# A minibinder for the DUF3828 domain-containing protein

The target is the DUF3828 domain-containing protein from Opitutaceae bacterium TSB47.

Target sequence: MNLRIYRVFAVIFSITCVAFPANGAELPDFLAPVAAGIERCIAQNDNKSSRKYVRYDRLRSNWEIRWWSLLGRKDIPSEEYIRQHPDLWNAATVVKLSLEGYCDDIAGIRRLLHGGMGKDDLKERSEFGEIRSLQSAPTRVSITTIGDDGKPVVAVFELIESQWMLTDVILEIR

Starting binder: MVEQLLIMIEFFSRATKGKHKKAFKALLERAEKAKEEGDEEAVKEVNEEFFAVLKQAKKDKKNGNEDQ

Predicted complex (target, then binder):
Amino acid sequence: MNLRIYRVFAVIFSITCVAFPANGAELPDFLAPVAAGIERCIAQNDNKSSRKYVRYDRLRSNWEIRWWSLLGRKDIPSEEYIRQHPDLWNAATVVKLSLEGYCDDIAGIRRLLHGGMGKDDLKERSEFGEIRSLQSAPTRVSITTIGDDGKPVVAVFELIESQWMLTDVILEIR
Amino acid sequence: MVEQLLIMIEFFSRATKGKHKKAFKALLERAEKAKEEGDEEAVKEVNEEFFAVLKQAKKDKKNGNEDQ
């Protein structure tokens, strides 16, 4: 590849990026109720009502699979298997603490939506106010926002039994 | 193995505050240097210290001693 072609392409790309920044994505109207419900539950720390909007079982499963895959495993080891294998105890502790901190209540959801931040490090902002992009399918919408660290955060909504619910929050950690 | 360690440390450096956050950030810098230098012994040392800090942070939170 010629370096001059690469430099011209880079300049065109930069100009194109400047031309597009003014056109942020908007939250689809059909997601407004679930997004507003999540924001209300966050403001009120209402875990019970949040179950109408957040599928914690799927969120937890998605993160558990993600963690164990990161740790080099194809599946989630059973509690009995872990108990019998001390070399897994440190990894299991990491997974358990992560799930408890982020996947079990609405305060954890807020921390994830902000980029995986600690409780006292959260910036004041609306949870879905700055949508950079979205991908939409008949039963699944992924919304990309920016965490408090400036990195992408992907909120995943799925249509489950005729209700849109949050099922995953994907972070760019590294 | 070192990439997994870097991800774990960075995740918990975000999730904590005070002295434990500082400890995780210092560990992250040490792990990144160890990776760049290919220093497997340094990676093992950071890994052990990461879990020691994590255990202490969990213990401090349970006892109400967390500097948050």

All structures and effects here come from comparing predicted complexes, and none has been measured.

## 1. F51M and V53T

Both replacements lie in the binder's third helix, where F51 rests on target N90 and V94, and V53 has no lasting contact. Predicted affinity is essentially unchanged, so the starting design remains the current lead. M51 keeps target N90 and trades V94 for T93, while T53 stays clear of the target.

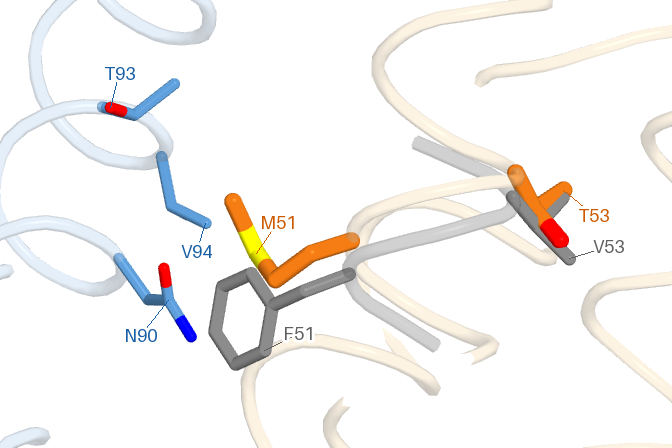
F51M and V53T with target N90, T93 and V94; in the close-ups, old side chains are gray, new ones orange and target residues blue. The close-ups each come from a single predicted structure, whose polar contacts are dashed; the discussion ignores those that don't recur across predictions.

## 2. L6V

L6, in the binder's first helix, lies against the target's C-terminal R174. With valine here the modelled interaction gets weaker, and the mutant is dropped. V6 loses the contact, and binder I7 also lets go of that arginine. Valine is probably too short, and its β-branch suits a helix less well.

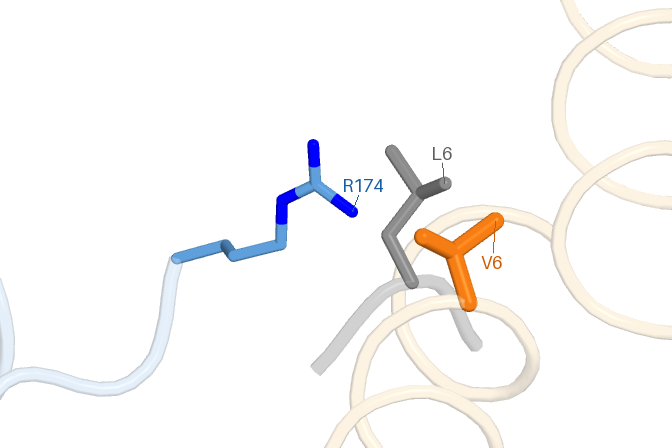
L6V with target R174.

## 3. Q4Y and L6Y

Binder Q4 hydrogen-bonds to the backbone of target L70 and touches L70 and L71, while binder L6 meets target R174. Two tyrosines here are predicted to be severely damaging, and the lead stands. No reliable binding mode emerges, so contacts offer no explanation, and this mutant cannot tell us which ring is responsible.

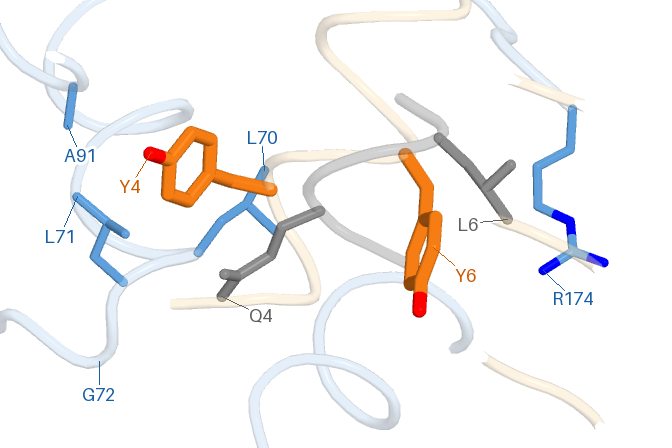
Q4Y and L6Y with target L70, L71, G72, A91 and R174.

## 4. F51L

Binder F51, which covers target N90 and V94, becomes leucine. The modelled interface deteriorates, and phenylalanine stays. L51 touches only target N90. It may lack the reach to engage a second residue on that helix, as phenylalanine and methionine both do.

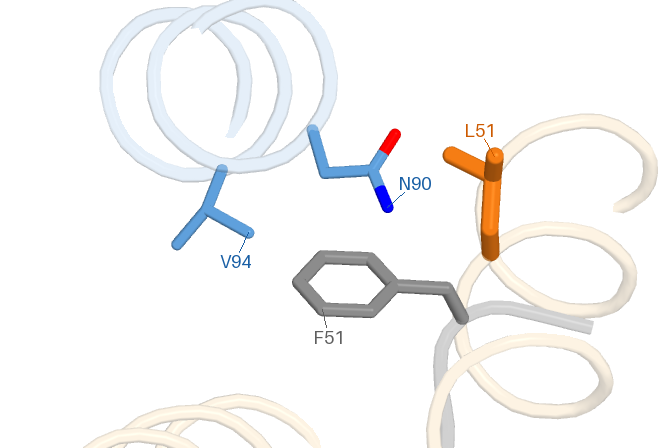
F51L with target N90 and V94.

## 5. T16S

T16 sits in the loop after the binder's first helix and only grazes target D121. The serine mutant is expected to be a stronger binder and becomes the current lead. S16 makes the same marginal contact, so the contacts do not explain the gain. Losing the methyl group may let the loop settle more comfortably.

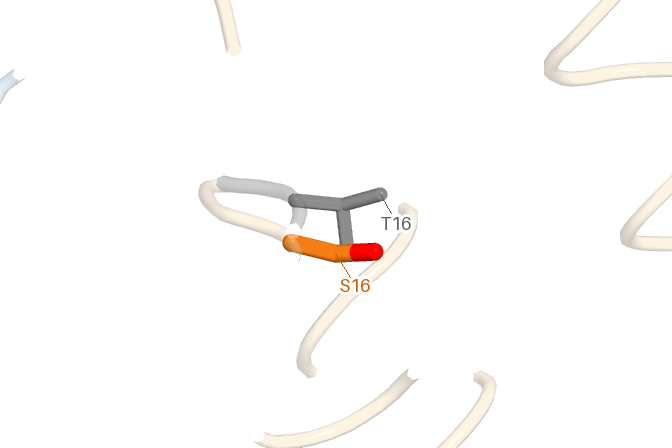
T16S, with no target residue near enough to be drawn.

## 6. E32Y

From the binder's second helix, E32 forms a salt bridge with target R174. Predicted affinity decreases with tyrosine, which is not kept. Y32 merely brushes the arginine. Binder E3 picks up a salt bridge to it, but binder K35 now brings a positive charge nearby. Losing the well-placed carboxylate is the likely cost.

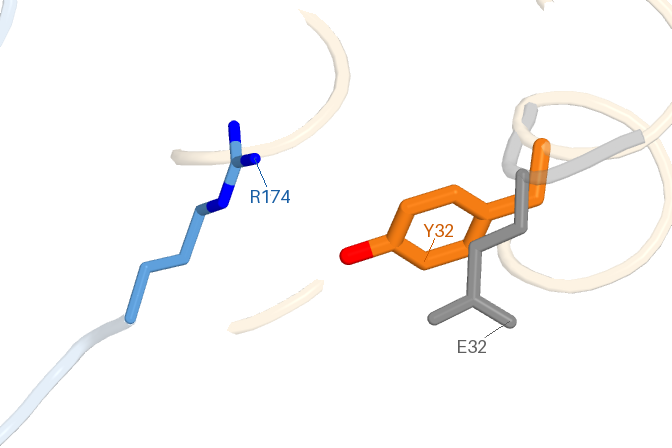
E32Y with target R174.

## 7. A15M

A15, at the end of the binder's first helix, touches target Y102 and shares a backbone hydrogen bond with target G116. With methionine the modelled interface improves, giving a new lead that also carries T16S. M15 reaches target Y102, R111, L112 and L171, and its backbone hydrogen-bonds to R111. The long, flexible side chain appears to fill a largely hydrophobic recess that alanine left open. At the other end of the helix, binder Q4 shifts its hydrogen bond from target L70 to L71.

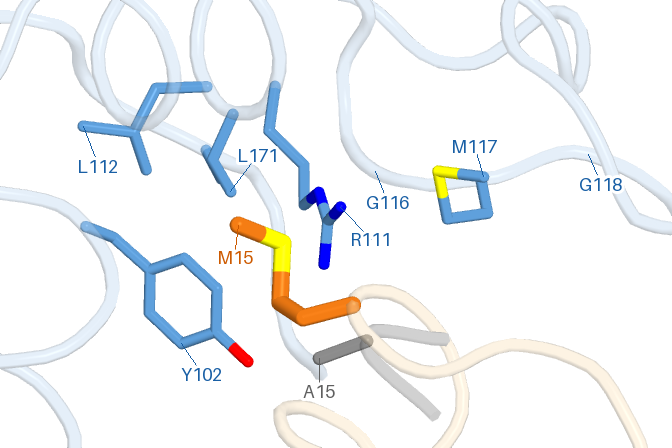
A15M with target Y102, R111, L112, L171 and the G116–G118 loop.

## 8. K55F

K55, in the binder's third helix, has no persistent partner on the target. Phenylalanine is predicted to be tolerated but brings no advantage, so the lead is unchanged. F55 does reach target T93, though a ring against a small polar residue at the rim probably buries little useful surface.

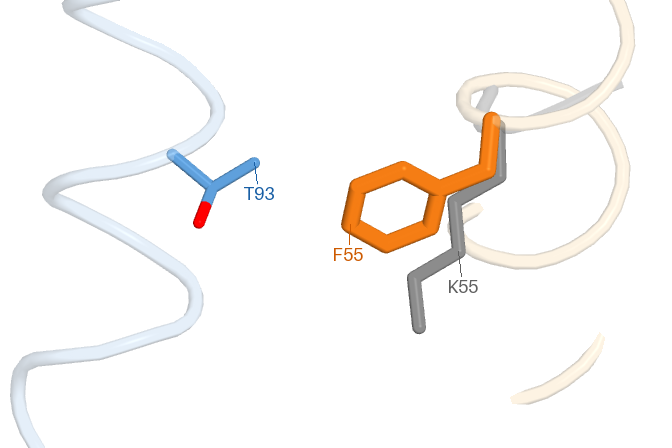
K55F with target T93.

## 9. L6P and R14K

Binder L6 leans on target R174. Binder R14 hydrogen-bonds to the backbones of target G115 and E172, pairs its own backbone with target M117, and forms a salt bridge with target D149, close to K151. The double mutant is expected to be a much weaker binder and is discarded.

P6 loses its contact and may distort the helix. K14 keeps the salt bridge but loses the G115 and E172 hydrogen bonds, and its backbone pairs with target G118 instead. Either replacement could account for the loss.

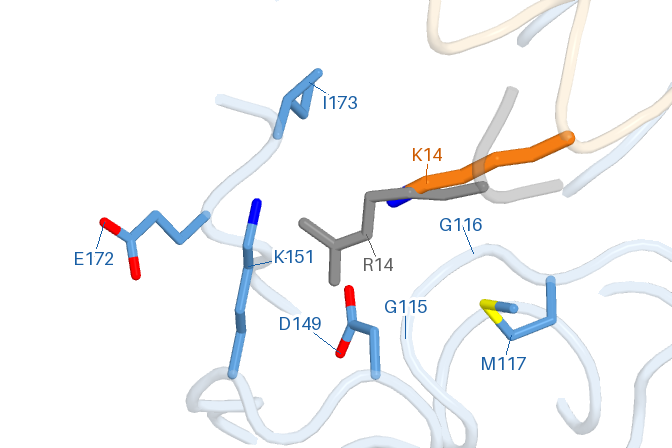
R14K with target G115, G116, M117, D149, K151, E172 and I173.

## 10. E10D and F51M

In the current lead, binder E10 forms salt bridges with target K151 and R174 and lies against I173 and R174. Binder F51 still covers target N90 and V94. Predicted affinity increases, and both replacements are carried forward.

D10 gives up the salt bridges and touches only target R174. M51 spans target N90, T93 and V94, and binder L54 now reaches V94 too. Closer packing along the third helix is a plausible reason, but F51M gave no gain alongside V53T, so neither replacement can take the credit alone.

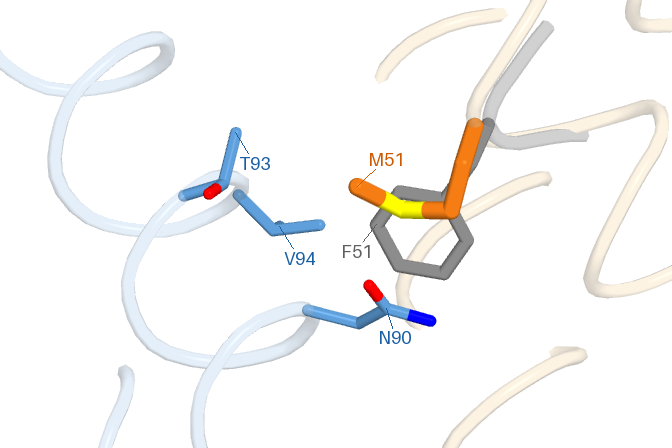
F51M with target N90, T93 and V94.

## 11. M8F and E32R

Binder M8 nestles among target W67, L71 and V94, and binder E32 pairs with target R174. The modelled interaction gets far weaker, and neither replacement is kept. The mutant has no dependable docked structure. A rigid ring could crowd the hydrophobic patch, and an arginine could repel target R174, but the two effects cannot be separated.

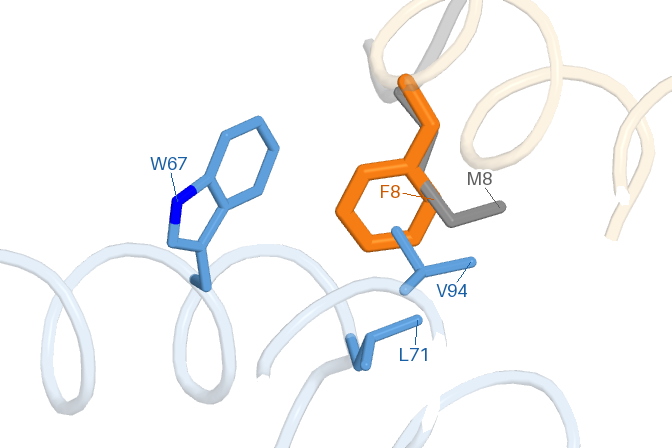
M8F with target W67, L71 and V94.

## 12. Q4N

Binder Q4 now touches target L71 and hydrogen-bonds to its backbone. Shortening it to asparagine leaves predicted affinity about where it was, and the lead keeps glutamine. N4 makes the same contacts, suggesting that an amide of either length will serve.

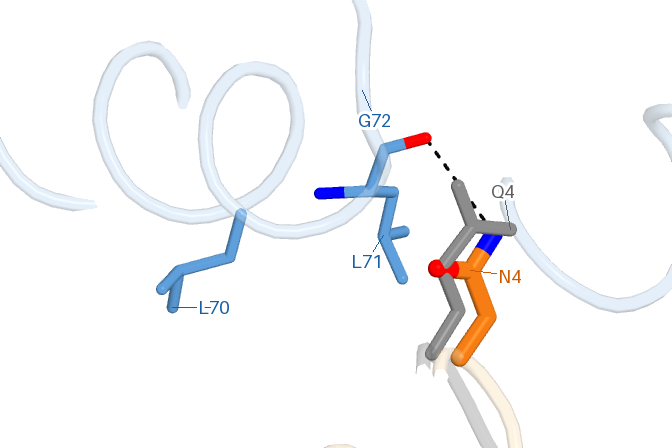
Q4N with target L70, L71 and G72.

## 13. K58E

K58, in the binder's third helix, lies on target L97 and forms a salt bridge with target E100. The charge reversal is predicted to be tolerated, without displacing the lead. E58 still touches L97, though it now faces a like charge. The ion pair is probably exposed to solvent and worth little.

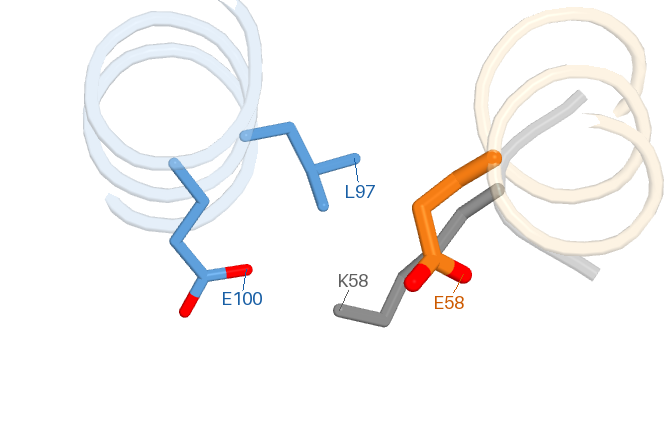
K58E with target L97 and E100.

## 14. D10S

Binder D10 rests against target R174. With serine the modelled interface is about as good, and aspartate stays. S10 hydrogen-bonds to that arginine and also touches target I173. A negative charge therefore seems dispensable at this position.

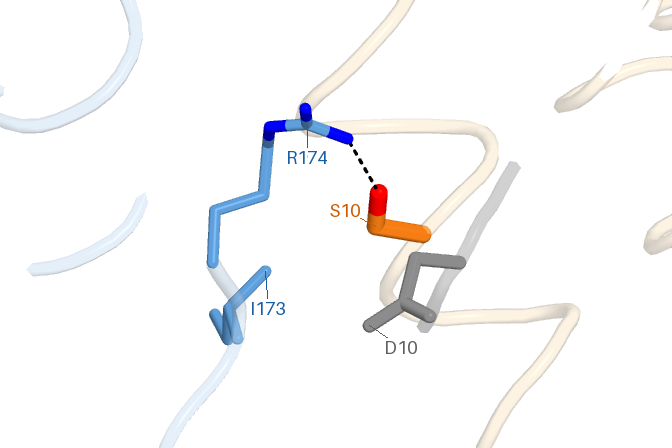
D10S with target I173 and R174.

## 15. L6Y

Binder L6, still against target R174, is now the only residue exchanged for tyrosine. Predicted affinity decreases sharply, and leucine is retained. Y6 still touches the arginine, but binder D10 loses it, binder F12 leaves target Y102, and the backbone of binder R14 switches from target M117 to G118. The bulky ring may nudge the whole helix out of position. L6Y could thus explain the third mutant's outcome, leaving the effect of Q4Y unknown.

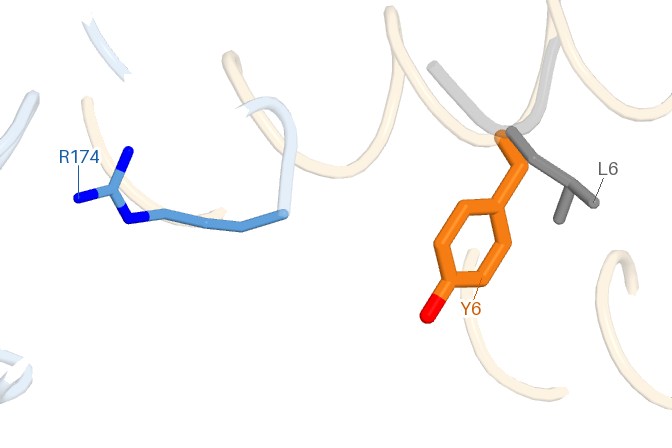
L6Y with target R174.

## 16. F12M

F12, in the binder's first helix, sits against target V94, S98 and Y102. The methionine mutant is expected to be a weaker binder and is set aside. M12 keeps target V94 and gains L97 but loses S98 and Y102, while binder M15 loses its hydrogen bond to target R111. The aromatic ring probably fills this site better and helps seat the end of the helix.

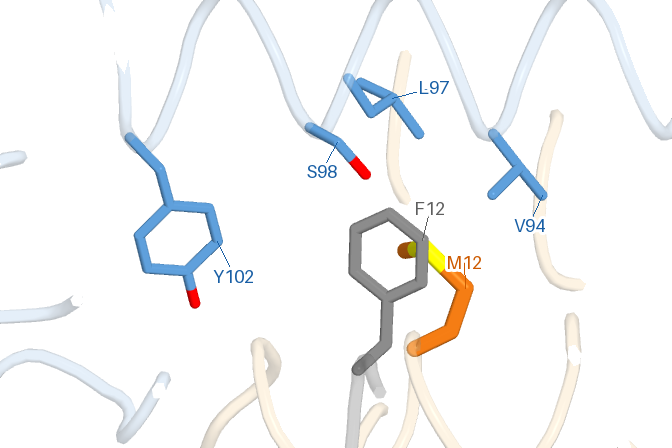
F12M with target V94, L97, S98 and Y102.

## 17. R14N

Binder R14 ties together the backbones of target G115, M117 and E172 and the carboxylate of target D149. Asparagine is predicted to be highly damaging, and the lead is unchanged. The mutant cannot be placed on the target with confidence. A short, neutral amide presumably cannot replace arginine's reach, charge and fan of hydrogen-bond donors.

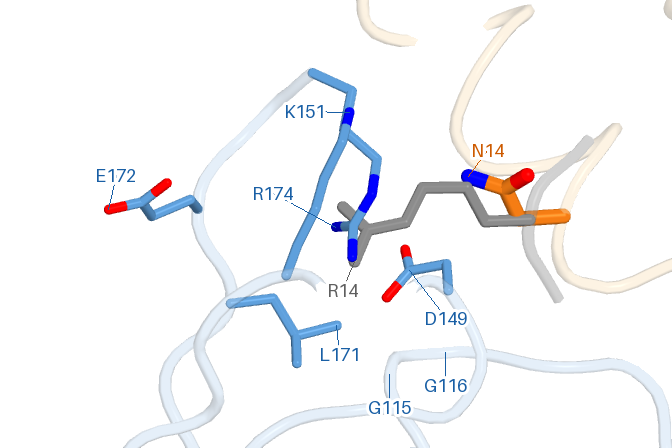
R14N with target G115, G116, D149, K151, L171, E172 and R174.

## What the predictions favor

The best design is the tenth mutant, carrying E10D, A15M, T16S and F51M. Its interface is modelled with confidence, and it is expected to be a much stronger binder than the starting design.

Final binder: MVEQLLIMIDFFSRMSKGKHKKAFKALLERAEKAKEEGDEEAVKEVNEEFMAVLKQAKKDKKNGNEDQ

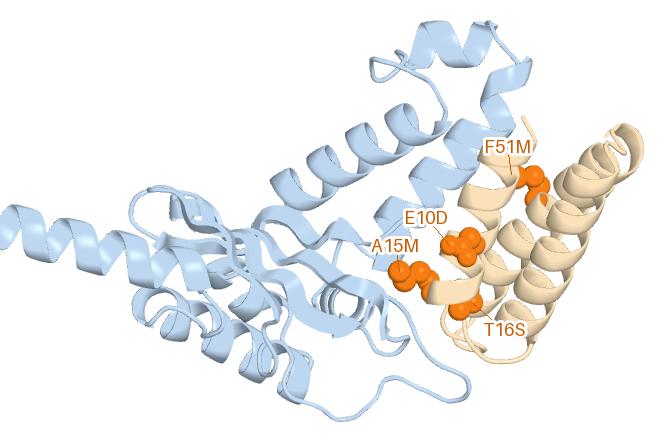
The final complex, with the target in pale blue, the binder in pale orange and side chains that differ from the start as orange spheres.

The predictions favor a first helix that lays hydrophobic side chains along the target. Binder I7, M8 and F11 cover target W63, W67, L70 and L71, although their individual contributions are untested. Binder position 12 prefers phenylalanine to methionine against target V94 and Y102, and position 15 prefers methionine to alanine beside target Y102, R111 and L112. Serine is favored over threonine in the loop that follows.

Binder R14 appears to be the main polar anchor, holding target D149 and the nearby backbone. Around target R174, the models favor leucine at binder position 6, glutamate at 32, and a small polar residue, aspartate or serine, at 10.

On the binder's third helix, methionine or phenylalanine at 51 suits the target surface around N90 and V94, with L54 alongside. Positions 55 and 58 accept quite different side chains, and position 4 takes either amide.

The predictions argue against valine or tyrosine at binder position 6, asparagine at 14, tyrosine at 32 and leucine at 51. The combinations L6P with R14K and M8F with E32R are also best avoided, though the share of each replacement is unresolved.